# Side-chain swaps in a minibinder against a TIGR03067 domain-containing protein

The target was a TIGR03067 domain-containing protein.

Target sequence: MKALVFITLAVGLVLGADDDESARDLAALQGSWTLVSSEVNGESTSDQPEKLSLVVSNAQYATMKDSRRTLYSLRLEPSTDPRAFELTLKDGPAKGQILKGIYKLEGDRFTVCHGLTPQDDRPVEFSTGAESGHTLIVWRRTKSRP

Starting minibinder: EYFFFLDIMSEEQLQKLLRRLRRRLRALEASASESSSDSSSDSSSGERRRRIRQLIEFIEQIKEELRRRKAKQ

In silico complex, binder last:
């Protein structure tokens, strides 16, 4: 986007700032993460958090439990509050389906809340309730280096 | 493959999710039946068919995960 502003195209500087913030958050997310906690529909779900991991590599979002991996494409939209993101499933019968969510990044803690299905609305807060159709997942950075 | 959150849910939680999705599917199918008696435009019908297909796929993945766990016992 050129840095020029028009009434209908007066989004160049704003889009530039949004792209920069997206790049900063994506860079901060790179690396490996270990599950701290998870909830689905208001109920805790983690039972072996040390065996659950997330690896973010560029825009790829790979979750692993045991030998099973699920691969998504990650898209960030940090200009909203809460900051929005989407996960697009890259493999399997549901390939291309999009889960809508929100995220926050607080040092070595990465928190996401997103829909269980593509038909579930994007959450508006970092919580789940009975039959909300949402999951809340807290990740902690696995290999922090000084 | 399938959705990561299926890996973190208990069998009881998967059964609850399956019941919820089946209710949603029945509601969408009931809407389609009511619309068939109406001569209105089909644009909303196409979107409803897409959502029905997505739910069926999701339900099948949950059923497959439950079968996989039973076979591992």
């Amino acid at each position: 986007m050129k840095a020029l502003v028009f009434i209908t195209l007066a989004v160049g500087l704003v889009l530039g700032a949004d792209d920069d913030e997206s790049a900063r958050d994506l860079a901060a997310l790179q690396g490996s993460w270990t599950l701290v906690s998870s909830e689905v529909n208001g109920e805790s779900t983690s039972d072996q958090p040390e065996k659950l991991s997330l690896v973010v590599s560029n825009a790829q979002y790979a979750t692993m439990k045991d030998s099973r991996r699920t691969l998504y494409s990650l898209r960030l939209e940090p200009s909203t509050d809460p900051r929005a993101f989407e996960l697009t499933l890259k493999d399997g019968p549901a390939k291309g389906q999009i889960l809508k969510g929100i995220y926050k990044l607080e040092g070595d803690r990465f928190t996401v809340c997103h829909g269980l299905t593509p038909q579930d609305d994007r959450p508006v807060e970092f919580s789940t309730g009975a039959e909300s159709g949402h999951t809340l997942i807290v990740w902690r950075r696995t290999k922090s280096r000084p | 493959e399938y959705f990561f959150f299926l890996d973190i849910m208990s069998e009881e939680q998967l059964q609850k999710l399956l019941r919820r999705l089946r209710r949603r599917l029945r509601a969408l199918e009931a809407s389609a039946s009511e619309s068939s008696s109406d001569s209105s435009s089909d644009s909303s019908s196409g979107e409803r068919r897409r959502r029905i297909r997505q739910l069926i796929e999701f339900i099948e993945q949950i059923k497959e995960e439950l079968r996989r766990r039973k076979a591992k016992q």

All structures and binding effects below were model predictions, and experiments might show otherwise.

## 1. E57D

E57D, in binder helix 3, was predicted to diminish binding relative to the starting design, which remained the parent. E57 had hydrogen-bonded to target Q97, whereas aspartate held no lasting contact, probably because it was one methylene shorter. Contacts also shifted around binder Y2 and F5.

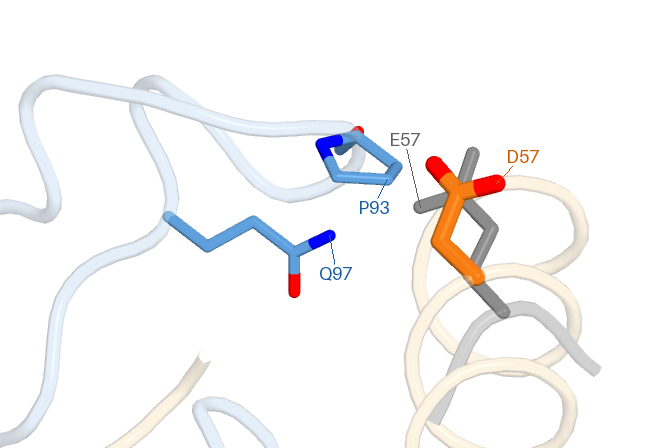
E57D, with the old side chain in gray, the new one in orange, and target P93 and Q97 in blue. Each close-up shows one of several predicted models, with close polar atoms joined by dashes; a bond that most other predictions lack is treated as absent in the text.

## 2. R24S

The helix 2 swap R24S scored level with the parent and was not kept. Serine gave up the arginine's hydrogen bond to target T117 and its salt bridge to target D120. These links may have been dispensable, or offset by new contacts elsewhere, such as binder F5 against target L99.

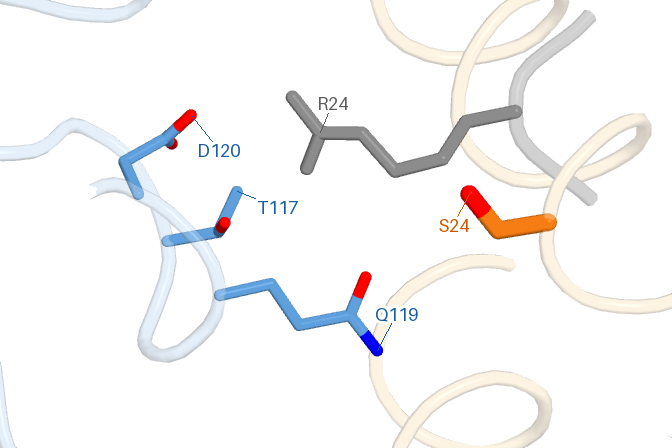
R24S beside target T117, Q119 and D120.

## 3. I8M

In helix 1, I8M was predicted to be harmless but brought no gain, so isoleucine stayed. I8 had rested against target T45, while methionine lay against target S38, L52 and I137. The more hydrophobic surroundings seemed to suit methionine, yet evidently conferred no net advantage.

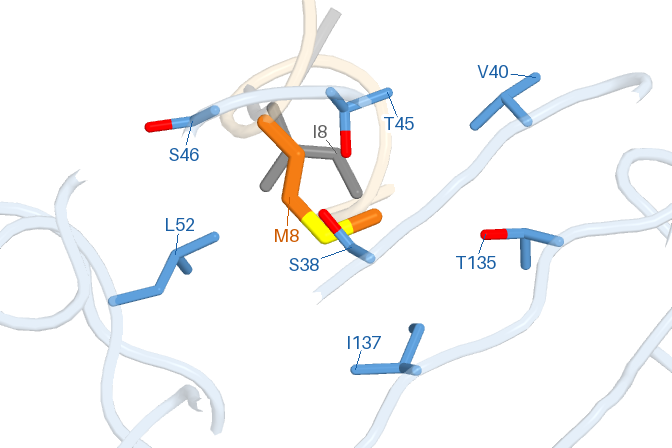
I8M among target S38, T45, L52 and I137.

## 4. F3M

Swapping F3 for methionine in the binder's N-terminal loop was computed to be unfavorable, and the parent stood. Phenylalanine had contacted both L89 and A94 of the target, but methionine retained only L89. A broad, rigid ring probably covered this nonpolar patch better than a flexible chain.

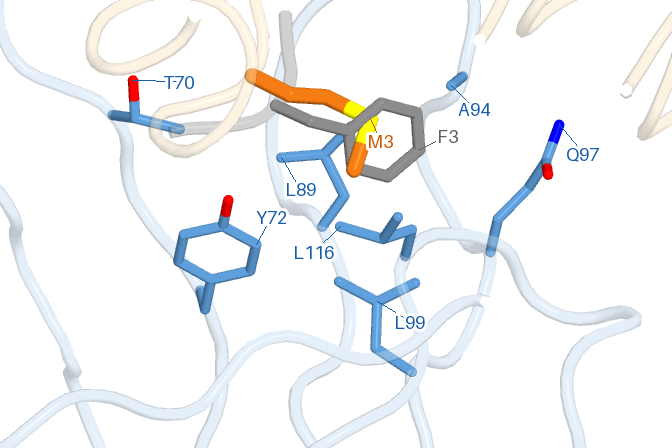
F3M near target Y72, L89 and A94.

## 5. D7T

Predicted binding was essentially unchanged by D7T in helix 1, and the swap was set aside. Threonine preserved the backbone hydrogen bond to target K65 but lost the packing against it and the salt bridge to target R68. That charge pair apparently contributed little.

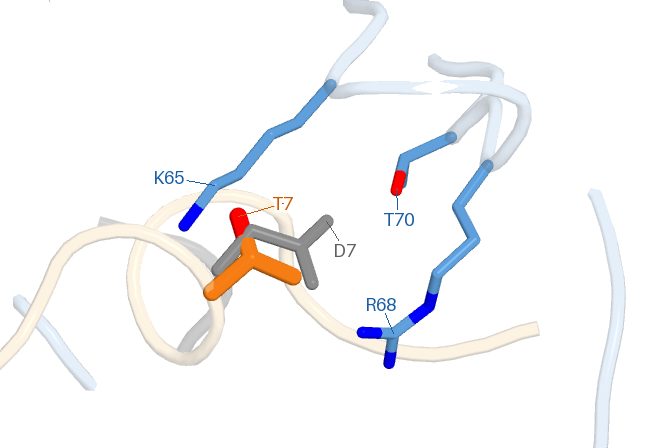
D7T with target K65, R68 and T70.

## 6. E1R

At the binder's N-terminus, E1R scored about the same as the parent and was not adopted. Glutamate had only grazed target D91, G92 and P93. Arginine instead sat near the similarly charged target R68, apparently without a useful partner.

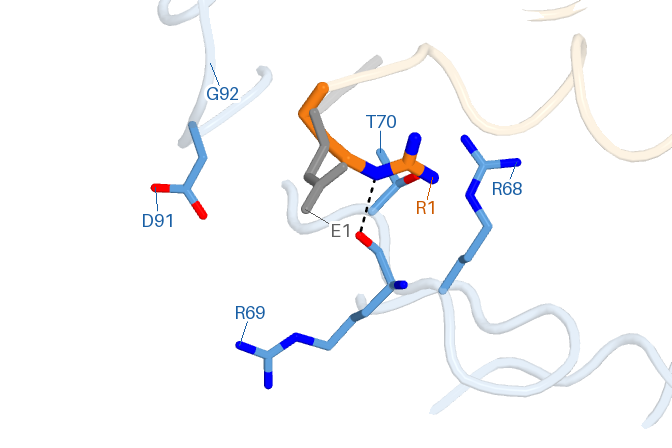
E1R near target R68, D91 and G92.

## 7. F58I

F58I, in helix 3, was predicted to boost binding, and this design became the parent. Both side chains lay against target T117, so the contacts did not explain the gain. The smaller, branched isoleucine may simply have fitted this target loop more comfortably.

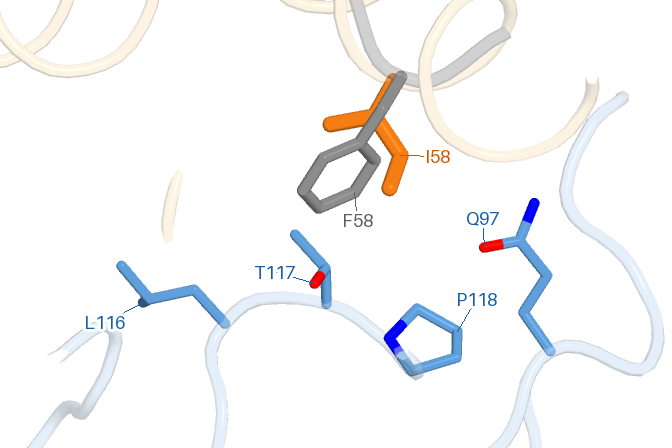
F58I facing target L116, T117 and P118.

## 8. R51A

Against the new parent, R51A in helix 3 was computed to be neutral and was not retained. Alanine still touched target Q119, although the backbone hydrogen bond to that residue disappeared. Binder R24 also came into contact with target Q119, perhaps compensating.

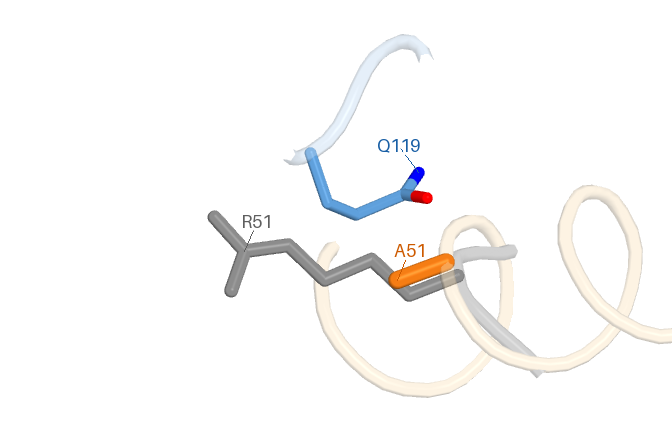
R51A next to target Q119.

## 9. R68G

The helix 3 swap R68G was expected neither to help nor to hurt, and the parent stayed. Binder R68 had leaned against target R68, bringing positive charges together, while glycine made no persistent contact. Any relief of repulsion may have been balanced by the lost packing.

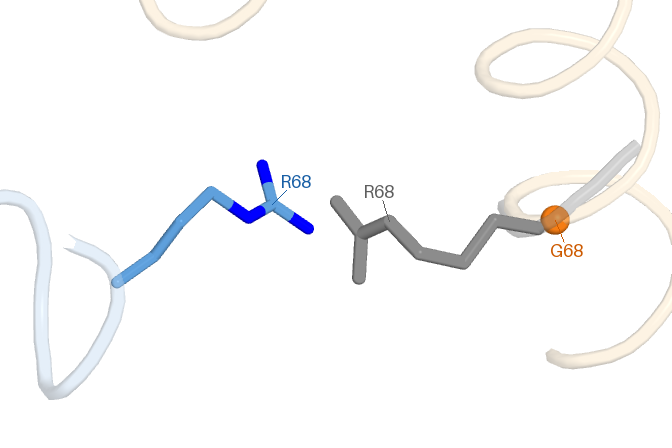
Binder swap R68G opposite target R68.

## 10. R23L

R23L, in helix 2, scored on a par with the parent and was dropped. In the parent, arginine only brushed target E131, and leucine found no stable partner. The position seemed too peripheral for its charge to matter much.

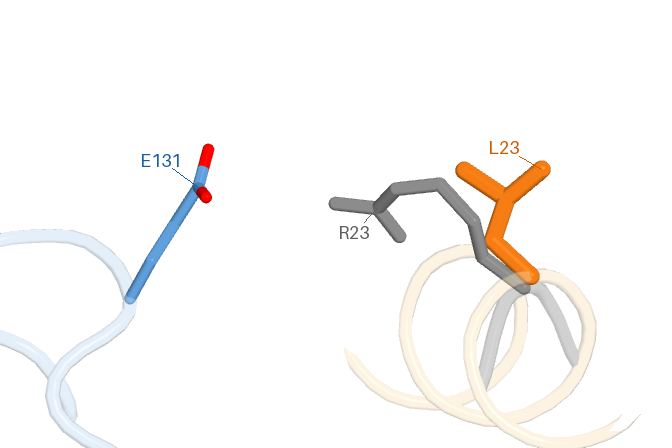
R23L near target E131.

## 11. R68T

Threonine in place of binder R68 was predicted to be harmless, without benefit, and was not carried forward. Like glycine, it lost the contact with target R68. Together, the two steps suggested that this arginine pairing had little net value.

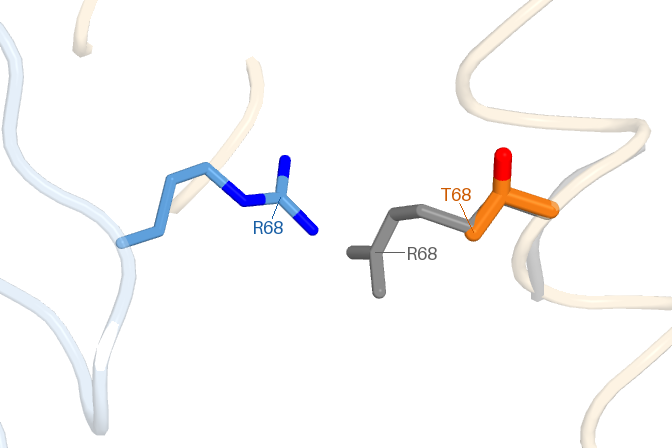
Binder swap R68T opposite target R68.

## 12. Q61L

Q61L, in helix 3, was expected to hurt binding and was discarded. Glutamine had made only glancing contact with target P93 and A94. Leucine settled against target P93, while binder I8 lost its contact with target T45. That distant loss, or removing a polar group from the interface edge, may have outweighed the added packing.

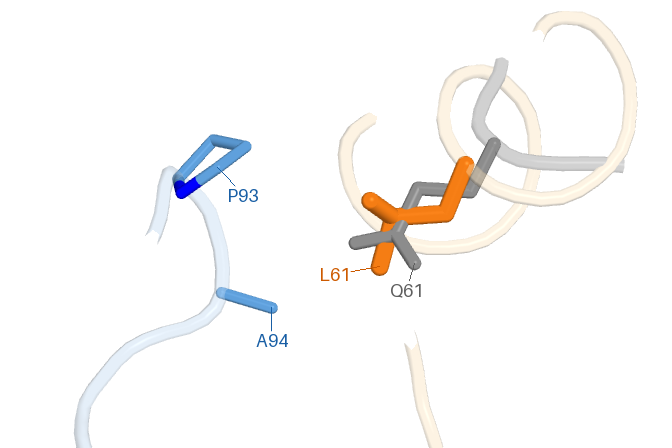
Q61L beside target P93 and A94.

## 13. E65D

Shortening E65 to aspartate in helix 3 left predicted binding about the same, so glutamate was retained. Either acid formed a salt bridge with target R68. Unlike in step 1, the shorter side chain still reached its partner, possibly because the long arginine could adjust.

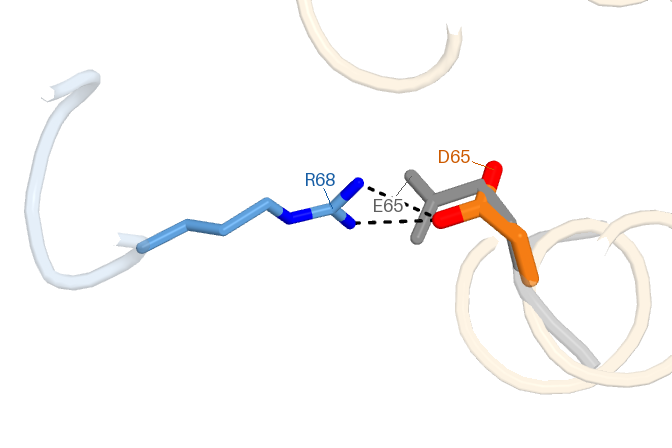
E65D with target R68.

## 14. E1S

The N-terminal swap E1S scored above the parent and was carried forward with F58I. Glutamate had only skimmed the target around T70 and D91. Serine formed a hydrogen bond to target R68 and a backbone hydrogen bond to target T70, and binder Y2 gained packing against target D91. Since arginine had also removed the negative charge without benefit, the gain probably reflected a small polar residue fitting against the target strand.

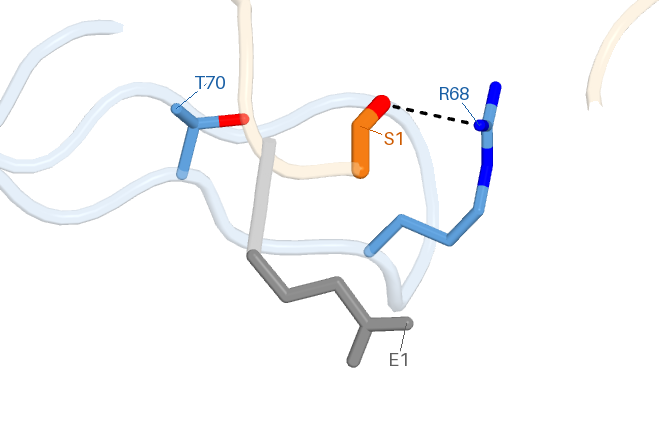
E1S beside target R68 and T70, with the old binder superimposed on the new pose.

## 15. F4Y

In helix 1, F4Y was computed to be favorable and joined E1S and F58I in the parent. Phenylalanine had nestled among target L52, T63, I137 and W139. Tyrosine kept the backbone hydrogen bond to target Y72, lay against target Y61, T63, Y72, H114 and I137, and added hydrogen bonds to target Y61 and H114. Its hydroxyl plausibly satisfied polar groups within an otherwise largely hydrophobic site.

Nearby, binder Y2 gained a backbone hydrogen bond to target Y72, and binder F5 met target H114. Some contacts were lost, including the backbone hydrogen bond from binder D7 to target K65.

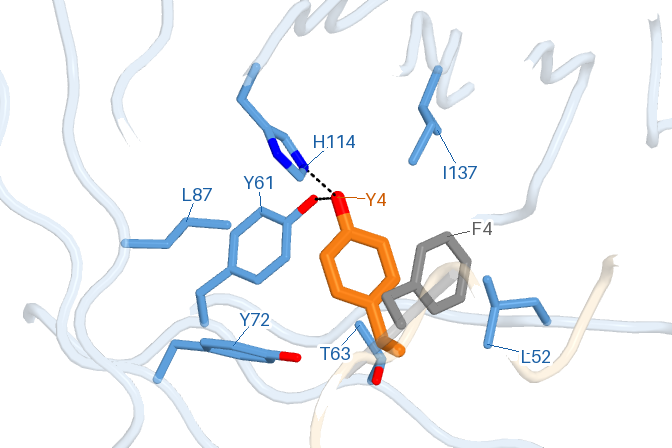
F4Y among target Y61, T63, Y72, H114 and I137.

## 16. Q54W

Q54W, in helix 3, scored far below the parent and was rejected. Glutamine had fitted against target Q97 and P118, whereas tryptophan contacted target A94 and Q97. Binder F3 lost its contact with target A94, and target Q119 lost both its backbone hydrogen bond with binder R51 and its packing with binder L55. The bulky indole probably crowded its neighbors out of position.

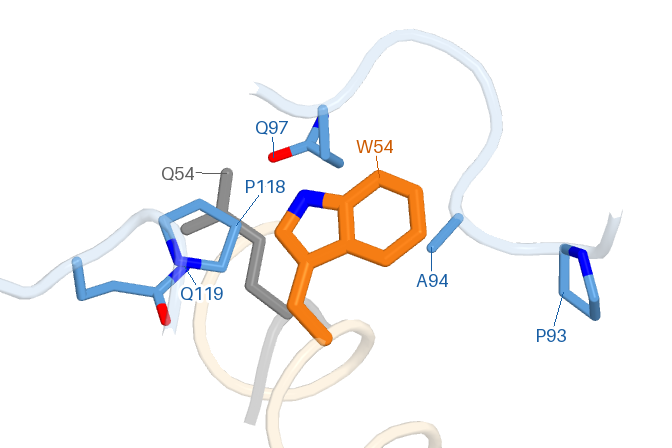
Q54W amid target A94, Q97, P118 and Q119.

## 17. I8L

The helix 1 swap I8L was predicted to be neutral, leaving the parent in place. Leucine contacted target L35 and L52, just as isoleucine did. Taken with step 3, this suggested that the site tolerated nonpolar side chains of several shapes.

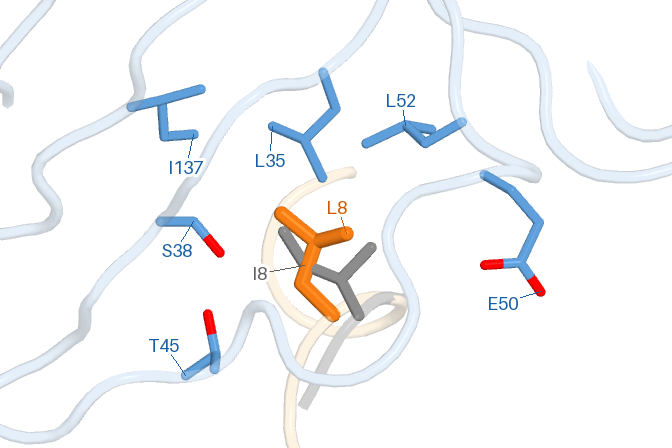
I8L near target L35 and L52.

## Final design and predicted preferences

The best design combined E1S, F4Y and F58I. It scored far above the starting design, and its interface was modelled with confidence.

Final sequence: SYFYFLDIMSEEQLQKLLRRLRRRLRALEASASESSSDSSSDSSSGERRRRIRQLIEIIEQIKEELRRRKAKQ

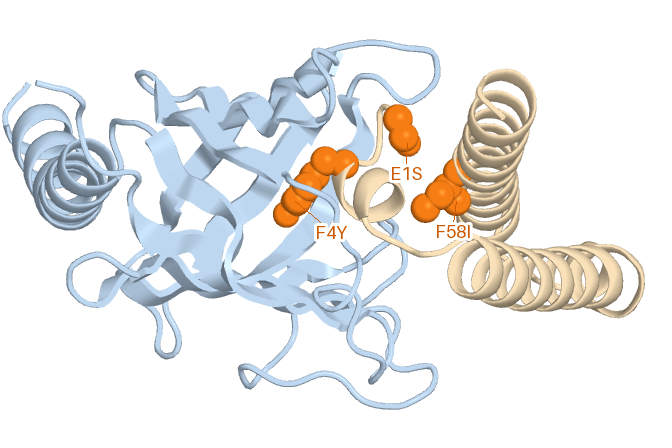
The final complex, with the target in pale blue, the binder in pale orange, and the side chains changed by E1S, F4Y and F58I as orange spheres.

The predictions favored a binder anchored through its N-terminal segment. This meant a small polar residue at position 1 beside target R68 and T70, phenylalanine at position 3 over target L89 and A94, and tyrosine at position 4 hydrogen-bonding to target Y61 and H114. Backbone hydrogen bonds tied the segment to target T70 and Y72, while binder position 8 accepted isoleucine, leucine or methionine.

On binder helix 3, the predictions preferred isoleucine to phenylalanine at position 58, against target T117. Glutamate was preferred at position 57, although in the final model it rested on target P93 instead of bonding to target Q97. The charges at binder positions 7, 23, 24, 51 and 68 appeared individually dispensable. The changes predicted to be harmful were replacing the ring at position 3 with methionine, shortening the acid at 57, and exchanging glutamine for leucine at 61 or, above all, for bulky tryptophan at 54.